Student: The target is a bacterial DUF1642 domain-containing protein, possibly just one domain of it, and the binder is a nanobody.

Target sequence: VDAVSNGYKVKKEQLYKVVIDHKYLVQLFSGRTDARLVEYEELTNWHDSAYKLTESVIKSIDERYWPFAVKVEG

Starting nanobody: QVQLVESGGGLVQAGGSLRLACIASGRTSSILAEAWFRQAPGKEREFVAAILWRGGSTYYGESVKGRFTISRDNAKNTVYLQMNRLKPEDTAVYFCAAITKDRLPSENDEDYDFWGQGTQVTVSS

Predicted complex (target, then binder):
Amino acid sequence: VDAVSNGYKVKKEQLYKVVIDHKYLVQLFSGRTDARLVEYEELTNWHDSAYKLTESVIKSIDERYWPFAVKVEG
Amino acid sequence: QVQLVESGGGLVQAGGSLRLACIASGRTSSILAEAWFRQAPGKEREFVAAILWRGGSTYYGESVKGRFTISRDNAKNTVYLQMNRLKPEDTAVYFCAAITKDRLPSENDEDYDFWGQGTQVTVSS
């Protein structure tokens, strides 16, 4: 790859959980905007990447979710 | 490990139907989703359909939406692809694939961990 030194620099993106009225936004399929609000107790049914989301993914689902995003502390 | 075996391929006339099956064996409890991809001669592998094991949500590629239906029988560890109104451009080798824990399912074939050997579907005009 011609831009190996630039293309291989990995930048960690901040992850967020979207929390509305005690429910969590879960992305169902990468690259699609399908999402569901689920109870906290149901989160164990989902892989972490389904609800620990980047700003861009949250906005692509619906910009109105962004104000409810809470940083995931790493 | 997970092993996937496809069946149900064959020759069919345009306008006809086929049902493909993908039987999973091995450590199937680790599967998050299964998908069908297809590859026609000289073309890149194309996403066809996917189904989530939890919740049963389904996703389709644009070229098959409305004609194909993906479904799952949990008791048999089997995913089906019902293909209706087949067209010659549906001719391809169809592959079943599975994604295990640690990532979201996607249309990107590189995200899938386990693959079947493929089954040929040929649609004659």

What is the site like?

Tutor: It spans the target's Gln27 to Ala50, with loop, strand and helix mixing hydrophobic, polar and charged side chains. Numbering is sequential along each chain, with no antibody scheme. Every structure and binding effect here is computed rather than measured.

Student: If K101S is made, would you predict a stronger or weaker binder?

Tutor: Neither; it is comparable, so the starting design remains the current lead. In CDR3, neither Lys101 nor the serine keeps a lasting contact with the target, which may be why losing the charge matters little.

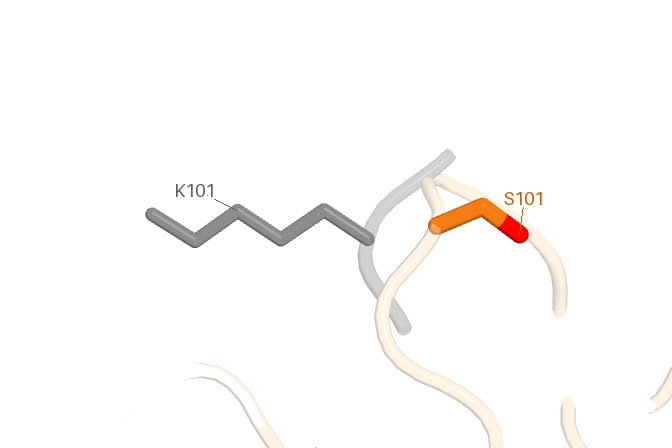
K101S, with the old side chain gray and the new one orange; target residues, blue in other close-ups, are too distant to appear. Throughout, dashed lines are the polar contacts of just the one model drawn; only those that persist from model to model count as bonds in the text.

Student: Would one expect the L104W mutant to bind less well than the current lead?

Tutor: No, better binding is predicted, and it becomes the current lead. Leu104 in CDR3 rests against the target's Gln27, Ser30 and Ala50. Tryptophan keeps those, reaches Phe29 and Ser49, and hydrogen-bonds to the Gln27 backbone. Its broad ring and NH donor seem to suit this partly polar surface. Elsewhere, the binder's Leu32 and Lys101 now meet the target's Trp46 and Asn45, respectively, and binder Tyr59 hydrogen-bonds to target Asp34.

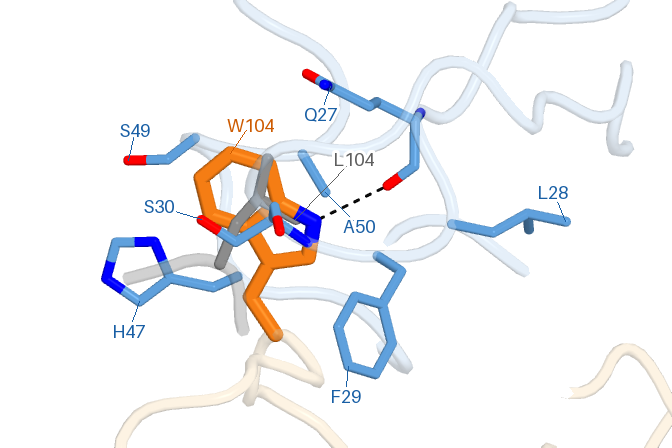
L104W among target residues including Gln27, Phe29, Ser30 and Ser49.

Student: Relative to the current lead, is A50M modelled as a tighter or looser binder?

Tutor: Far looser. Ala50 in CDR2 lies against the target's Phe29, and with methionine the nanobody cannot be placed reliably. Perhaps there is room for only a small side chain beside that ring.

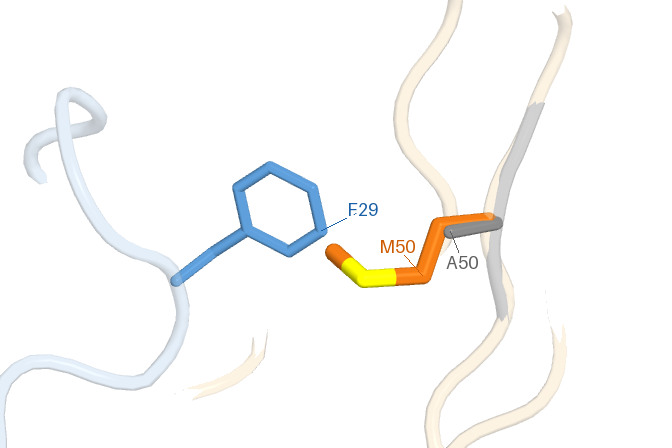
A50M laid onto the earlier design's pose, beside target Phe29.

Student: Tell me whether R54S is predicted to gain or lose affinity.

Tutor: It gains predicted affinity and is carried forward. Arg54 in CDR2 has a backbone hydrogen bond to the target's Arg36 and a salt bridge with its Glu42. Serine keeps only the backbone bond, so the contacts don't explain the gain. Removing a positive charge near Arg36 might help.

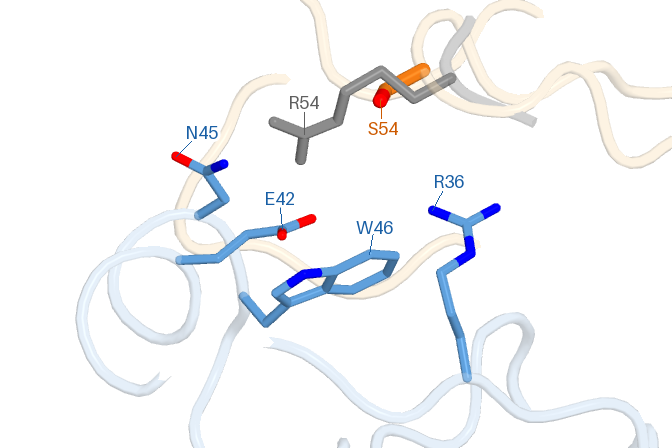
R54S with target Arg36, Glu42, Asn45 and Trp46.

Student: With K101Y, would you expect a stronger or weaker binder?

Tutor: Weaker. Lysine and tyrosine both lean on the target's Asn45, leaving the cause unclear. Since serine is tolerated in the starting design, ring bulk is a likelier problem than lost charge.

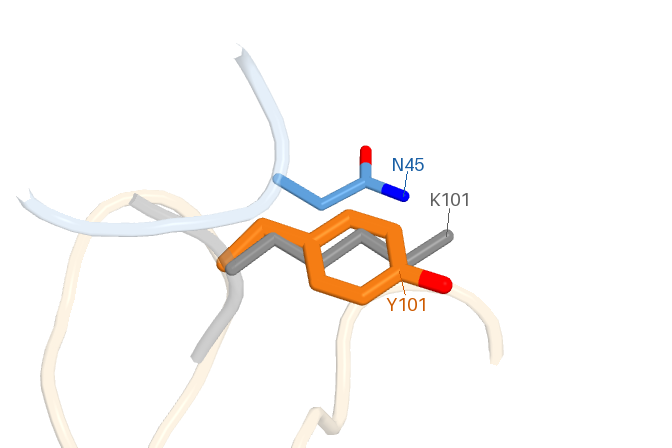
K101Y beside target Asn45.

Student: Would one expect S106A to bind less well than the current lead?

Tutor: Yes, weaker binding is predicted. Ser106 in CDR3 only grazes the target's Phe29 and Ser30, as does alanine. The contacts offer no explanation, though the hydroxyl may help shape the binder's loop.

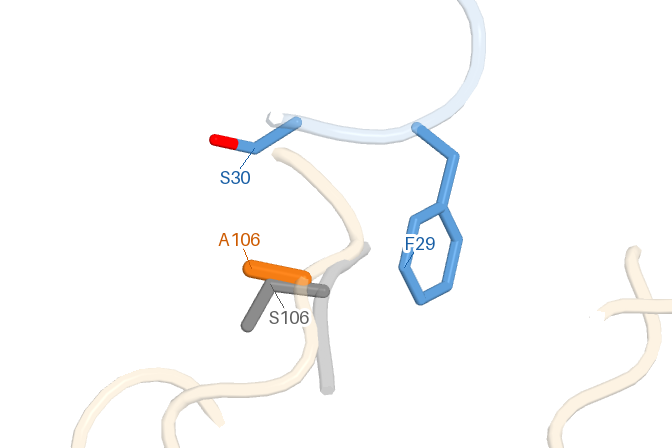
S106A near target Phe29 and Ser30.

Student: Is the W104F mutant computed to be tighter or looser?

Tutor: Looser. Phenylalanine still covers the target's Gln27, Phe29, Ser30, Ser49 and Ala50, but the hydrogen bond to the Gln27 backbone goes, and binder Pro105 loses touch with target Trp46. Both leucine and phenylalanine are smaller than tryptophan and lack its ring NH, which plausibly explains the preference.

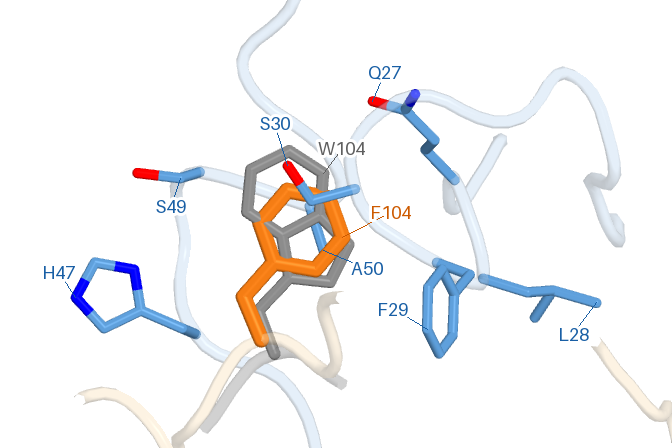
W104F among target residues including Gln27, Phe29, Ser49 and Ala50.

Student: Tell me whether G55L with S57D gains or loses predicted affinity.

Tutor: It gains, and both mutations join the current lead. In CDR2, Gly55 only skims the target's Arg36, and Ser57 its Leu28, Asp34 and Arg36. Now Leu55 lies against target Arg36 and Trp46, while Asp57 forms a salt bridge with Arg36. These apparently outweigh Asp57's nearness to the like-charged target Asp34 and a lost contact between binder Pro105 and Trp46. Neither mutation can take the credit alone.

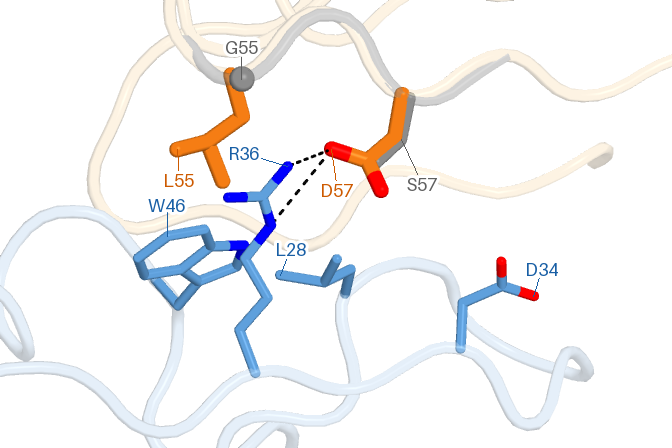
G55L and S57D with target Leu28, Asp34, Arg36 and Trp46.

Student: If R103Y is made, is the result predicted to be a stronger or weaker binder?

Tutor: Much weaker. Arg103 in CDR3 shares a backbone-to-backbone hydrogen bond with the target's His47, whereas tyrosine hardly reaches that residue. A side chain can affect where its main chain lies, and the ring may shift this loop.

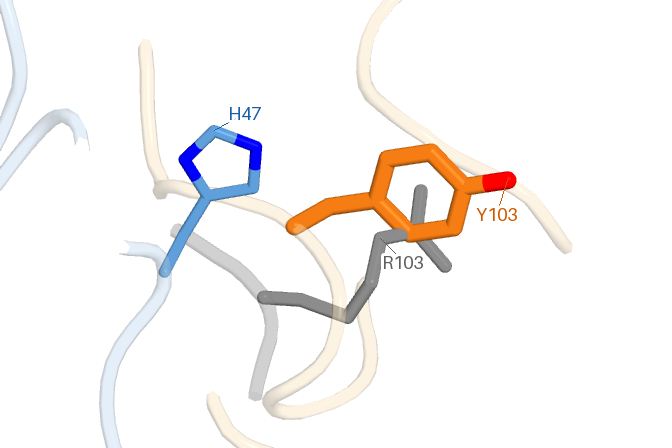
R103Y beside target His47.

Student: Would poorer binding be expected from L52A with Y59W?

Tutor: Yes, far poorer. In CDR2, Leu52 touches the target's Leu28, while alanine holds no stable contact. Tyr59 meets target Phe29, Arg32 and Asp34, and tryptophan trades Asp34 for Leu28. The binder's Leu32, Ala50 and Leu55 lose their respective contacts with Trp46, Phe29 and Arg36, although its Asp102 and Arg103 gain some along target Asn45 to His47. That suggests a shifted interface, for which either mutation could be responsible.

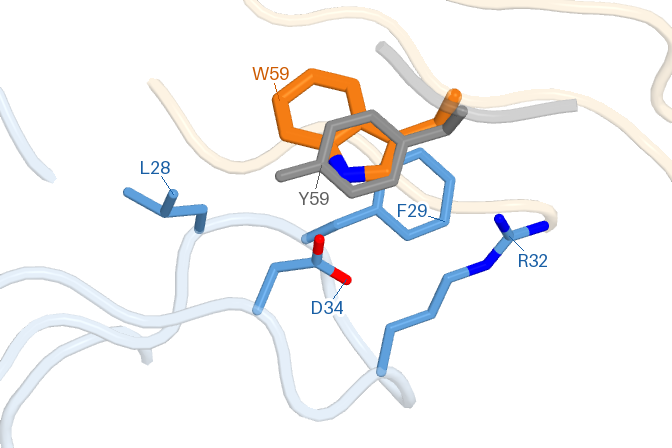
Y59W with target Leu28, Phe29, Arg32 and Asp34.

Student: Relative to the current lead, is L32I with L55Q predicted to be tighter or looser?

Tutor: Much looser. Leu32 in CDR1 sits against the target's Asn45 and Trp46, and isoleucine, branching nearer the backbone, loses both. Gln55 keeps the leucine's contact with target Arg36 but not Trp46. The backbone bonds from binder Asp102 and Arg103 to target Asn45 and His47 also vanish, so the pair seems to release that whole stretch.

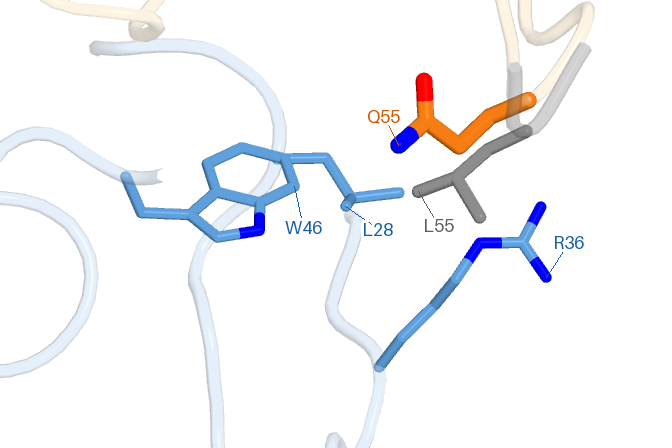
L55Q with target Leu28, Arg36 and Trp46.

Student: Does L55M with R103W gain or lose computed affinity?

Tutor: It loses a great deal. Met55 retains the target's Arg36 and Trp46 and adds Leu28. Trp103, however, gives up the backbone bond to target His47 and merely brushes Asn45, Trp46 and His47. Binder Leu32 also leaves Trp46, and binder Asp102 loses its backbone bond to Asn45. The resemblance to R103Y points toward the aromatic ring, without clearing methionine.

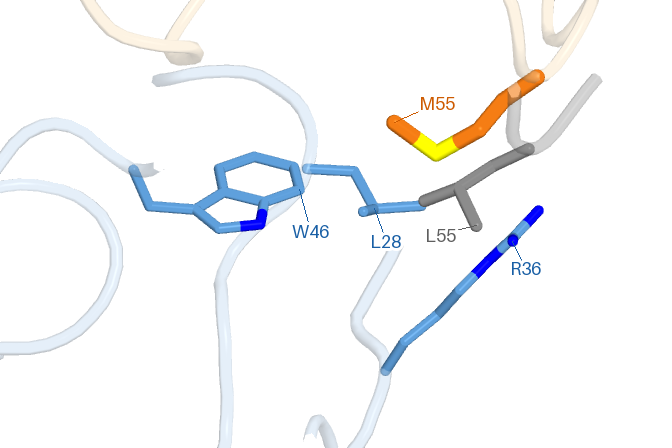
L55M with target Leu28, Arg36 and Trp46.

Student: Would you expect P105M to give a stronger or weaker binder?

Tutor: Far weaker. Pro105 in CDR3 nestles against the target's Phe29, and its backbone hydrogen-bonds with that of Ser30. The methionine mutant has no dependable bound arrangement. Proline's compact, rigid ring probably holds the loop in a shape that fits.

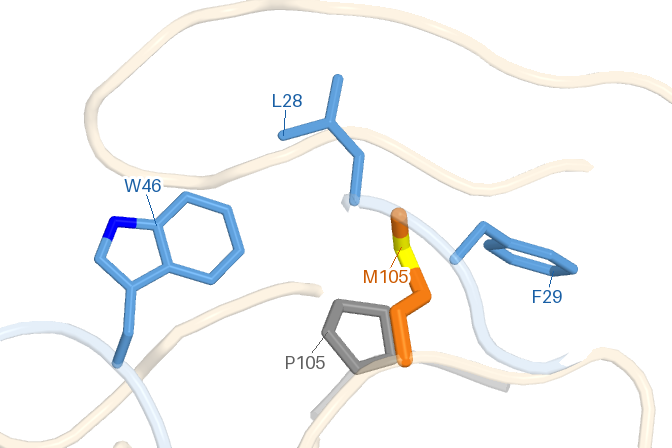
P105M with target Leu28, Phe29 and Trp46.

Student: Would one expect D102E with P105I to bind less well?

Tutor: Yes, much weaker binding is predicted. In the current lead, Asp102 in CDR3 pairs its backbone with those of target Thr44 and Asn45, while Pro105 engages target Phe29 and Ser30. The mutant's placement is too uncertain to read contacts from. Losing proline may suffice, given P105M, so glutamate's effect is unknown.

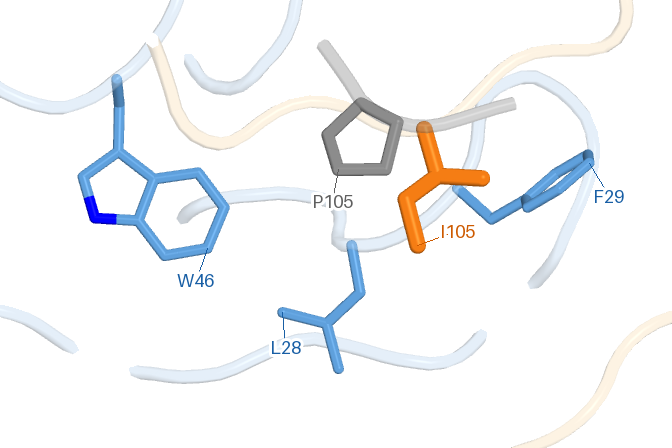
P105I with target Leu28, Phe29 and Trp46.

Student: Is Y59L modelled as tighter or looser than the current lead?

Tutor: Tighter, and it takes over as the current lead. Leucine keeps tyrosine's contacts with the target's Phe29 and Arg32 but drops Asp34. Binder Leu52 gains target Phe29 and Trp46, binder Leu55 gains a backbone hydrogen bond to Arg36, and binder Asp57 no longer sits close to Asp34. In exchange, the framework's Phe47 leaves Phe29, and Leu55 leaves Trp46. The smaller side chain may let CDR2 settle with less charge repulsion.

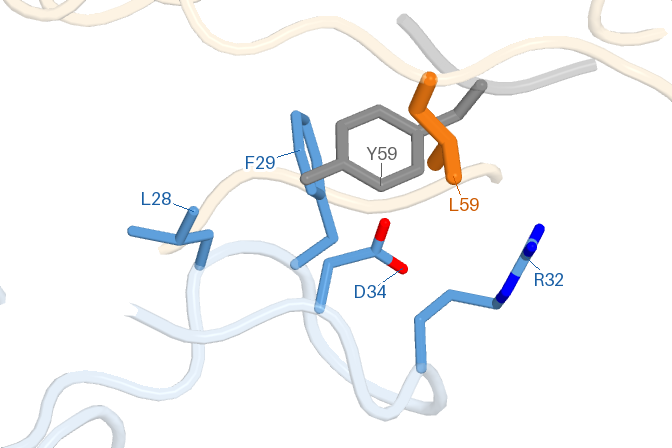
Y59L with target Leu28, Phe29, Arg32 and Asp34.

Student: Tell me whether L32F with D57E is expected to gain or lose affinity.

Tutor: A large loss is expected. Phe32 keeps the target's Trp46 and adds Asn45, while Glu57 keeps target Leu28 and the Arg36 salt bridge and also lies along Arg36. Binder Ser106 gains target Ser30, but binder Leu55 loses its hydrogen bond and packing with Arg36, and binder Pro105 loses Trp46. Either larger side chain may be displacing other parts of the binder.

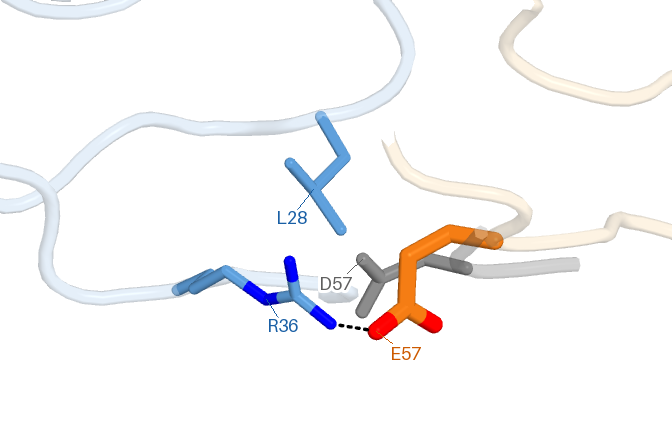
D57E with target Leu28 and Arg36.

Student: If L55G and E107D are made, would you predict a stronger or weaker binder?

Tutor: Much weaker. Leu55 has its backbone bond to the target's Arg36 and rests on Arg36 and Glu42, whereas glycine scarcely meets Arg36. Glu107 in CDR3 forms a salt bridge with target Arg32, which aspartate loses, presumably being too short. Binder Trp104 and Pro105 both lose target Trp46, and a new hydrogen bond from binder Ser54 to Glu42 does not compensate. The two mutations' shares can't be separated.

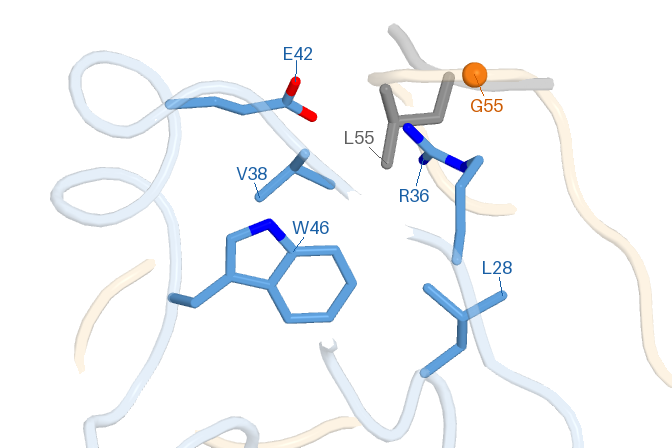
L55G with target Leu28, Arg36, Val38, Glu42 and Trp46.

Student: Would one expect S106T to bind less well than the current lead?

Tutor: Yes, weaker binding is predicted. Serine lightly brushes the target's Phe29 and Ser30, and threonine makes fuller contact with Ser30, so the contacts don't account for the loss. With alanine also worse, the loop may need a residue that is both polar and unbranched.

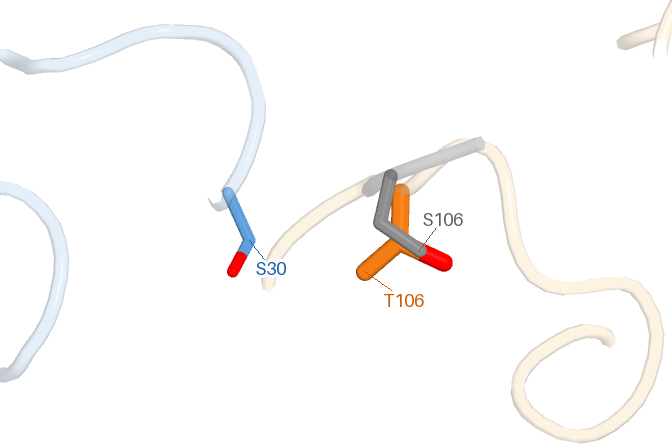
S106T beside target Ser30.

Student: Which design comes out best overall?

Tutor: The one carrying R54S, G55L, S57D, Y59L and L104W. It is predicted to bind far better than the start, and its interface is modelled with confidence.

Its sequence is: QVQLVESGGGLVQAGGSLRLACIASGRTSSILAEAWFRQAPGKEREFVAAILWSLGDTLYGESVKGRFTISRDNAKNTVYLQMNRLKPEDTAVYFCAAITKDRWPSENDEDYDFWGQGTQVTVSS

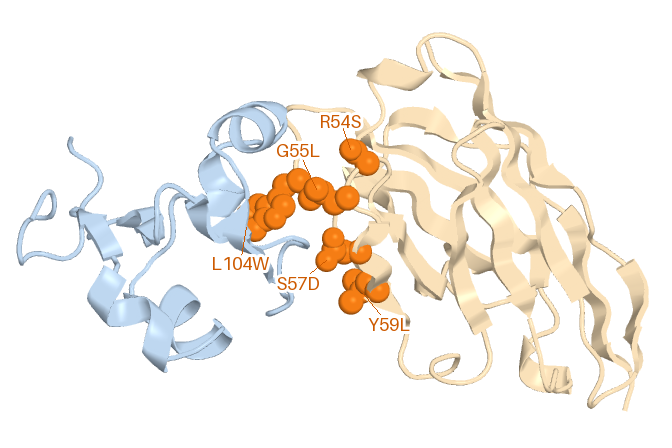
The whole final complex, with the target pale blue, the binder pale orange and side chains that differ from the start as orange spheres.

Student: So what does this target want from a binder?

Tutor: The predictions favor well-fitted hydrophobic cover for the target's Leu28, Phe29 and Trp46, supplied by the binder's Leu32, Ala50, Leu52, Leu59 and Pro105. At binder position 104 they favor tryptophan, which combines broad packing with a hydrogen bond to the target's Gln27 backbone.

They also favor acidic partners for the target's arginines, with Asp57 facing Arg36 and the longer Glu107 reaching Arg32. Near Arg36, the preferred binder has leucine at 55 and serine rather than arginine at 54. Its Asp102 and Arg103 contribute through backbone bonds to target Asn45 and His47.

They argue against bulk at binder position 50, tyrosine at 101, aromatic rings at 103, and replacing Pro105 or Ser106. Even conservative swaps at 32, 57 and 107 deserve caution, although that evidence comes only from paired mutations.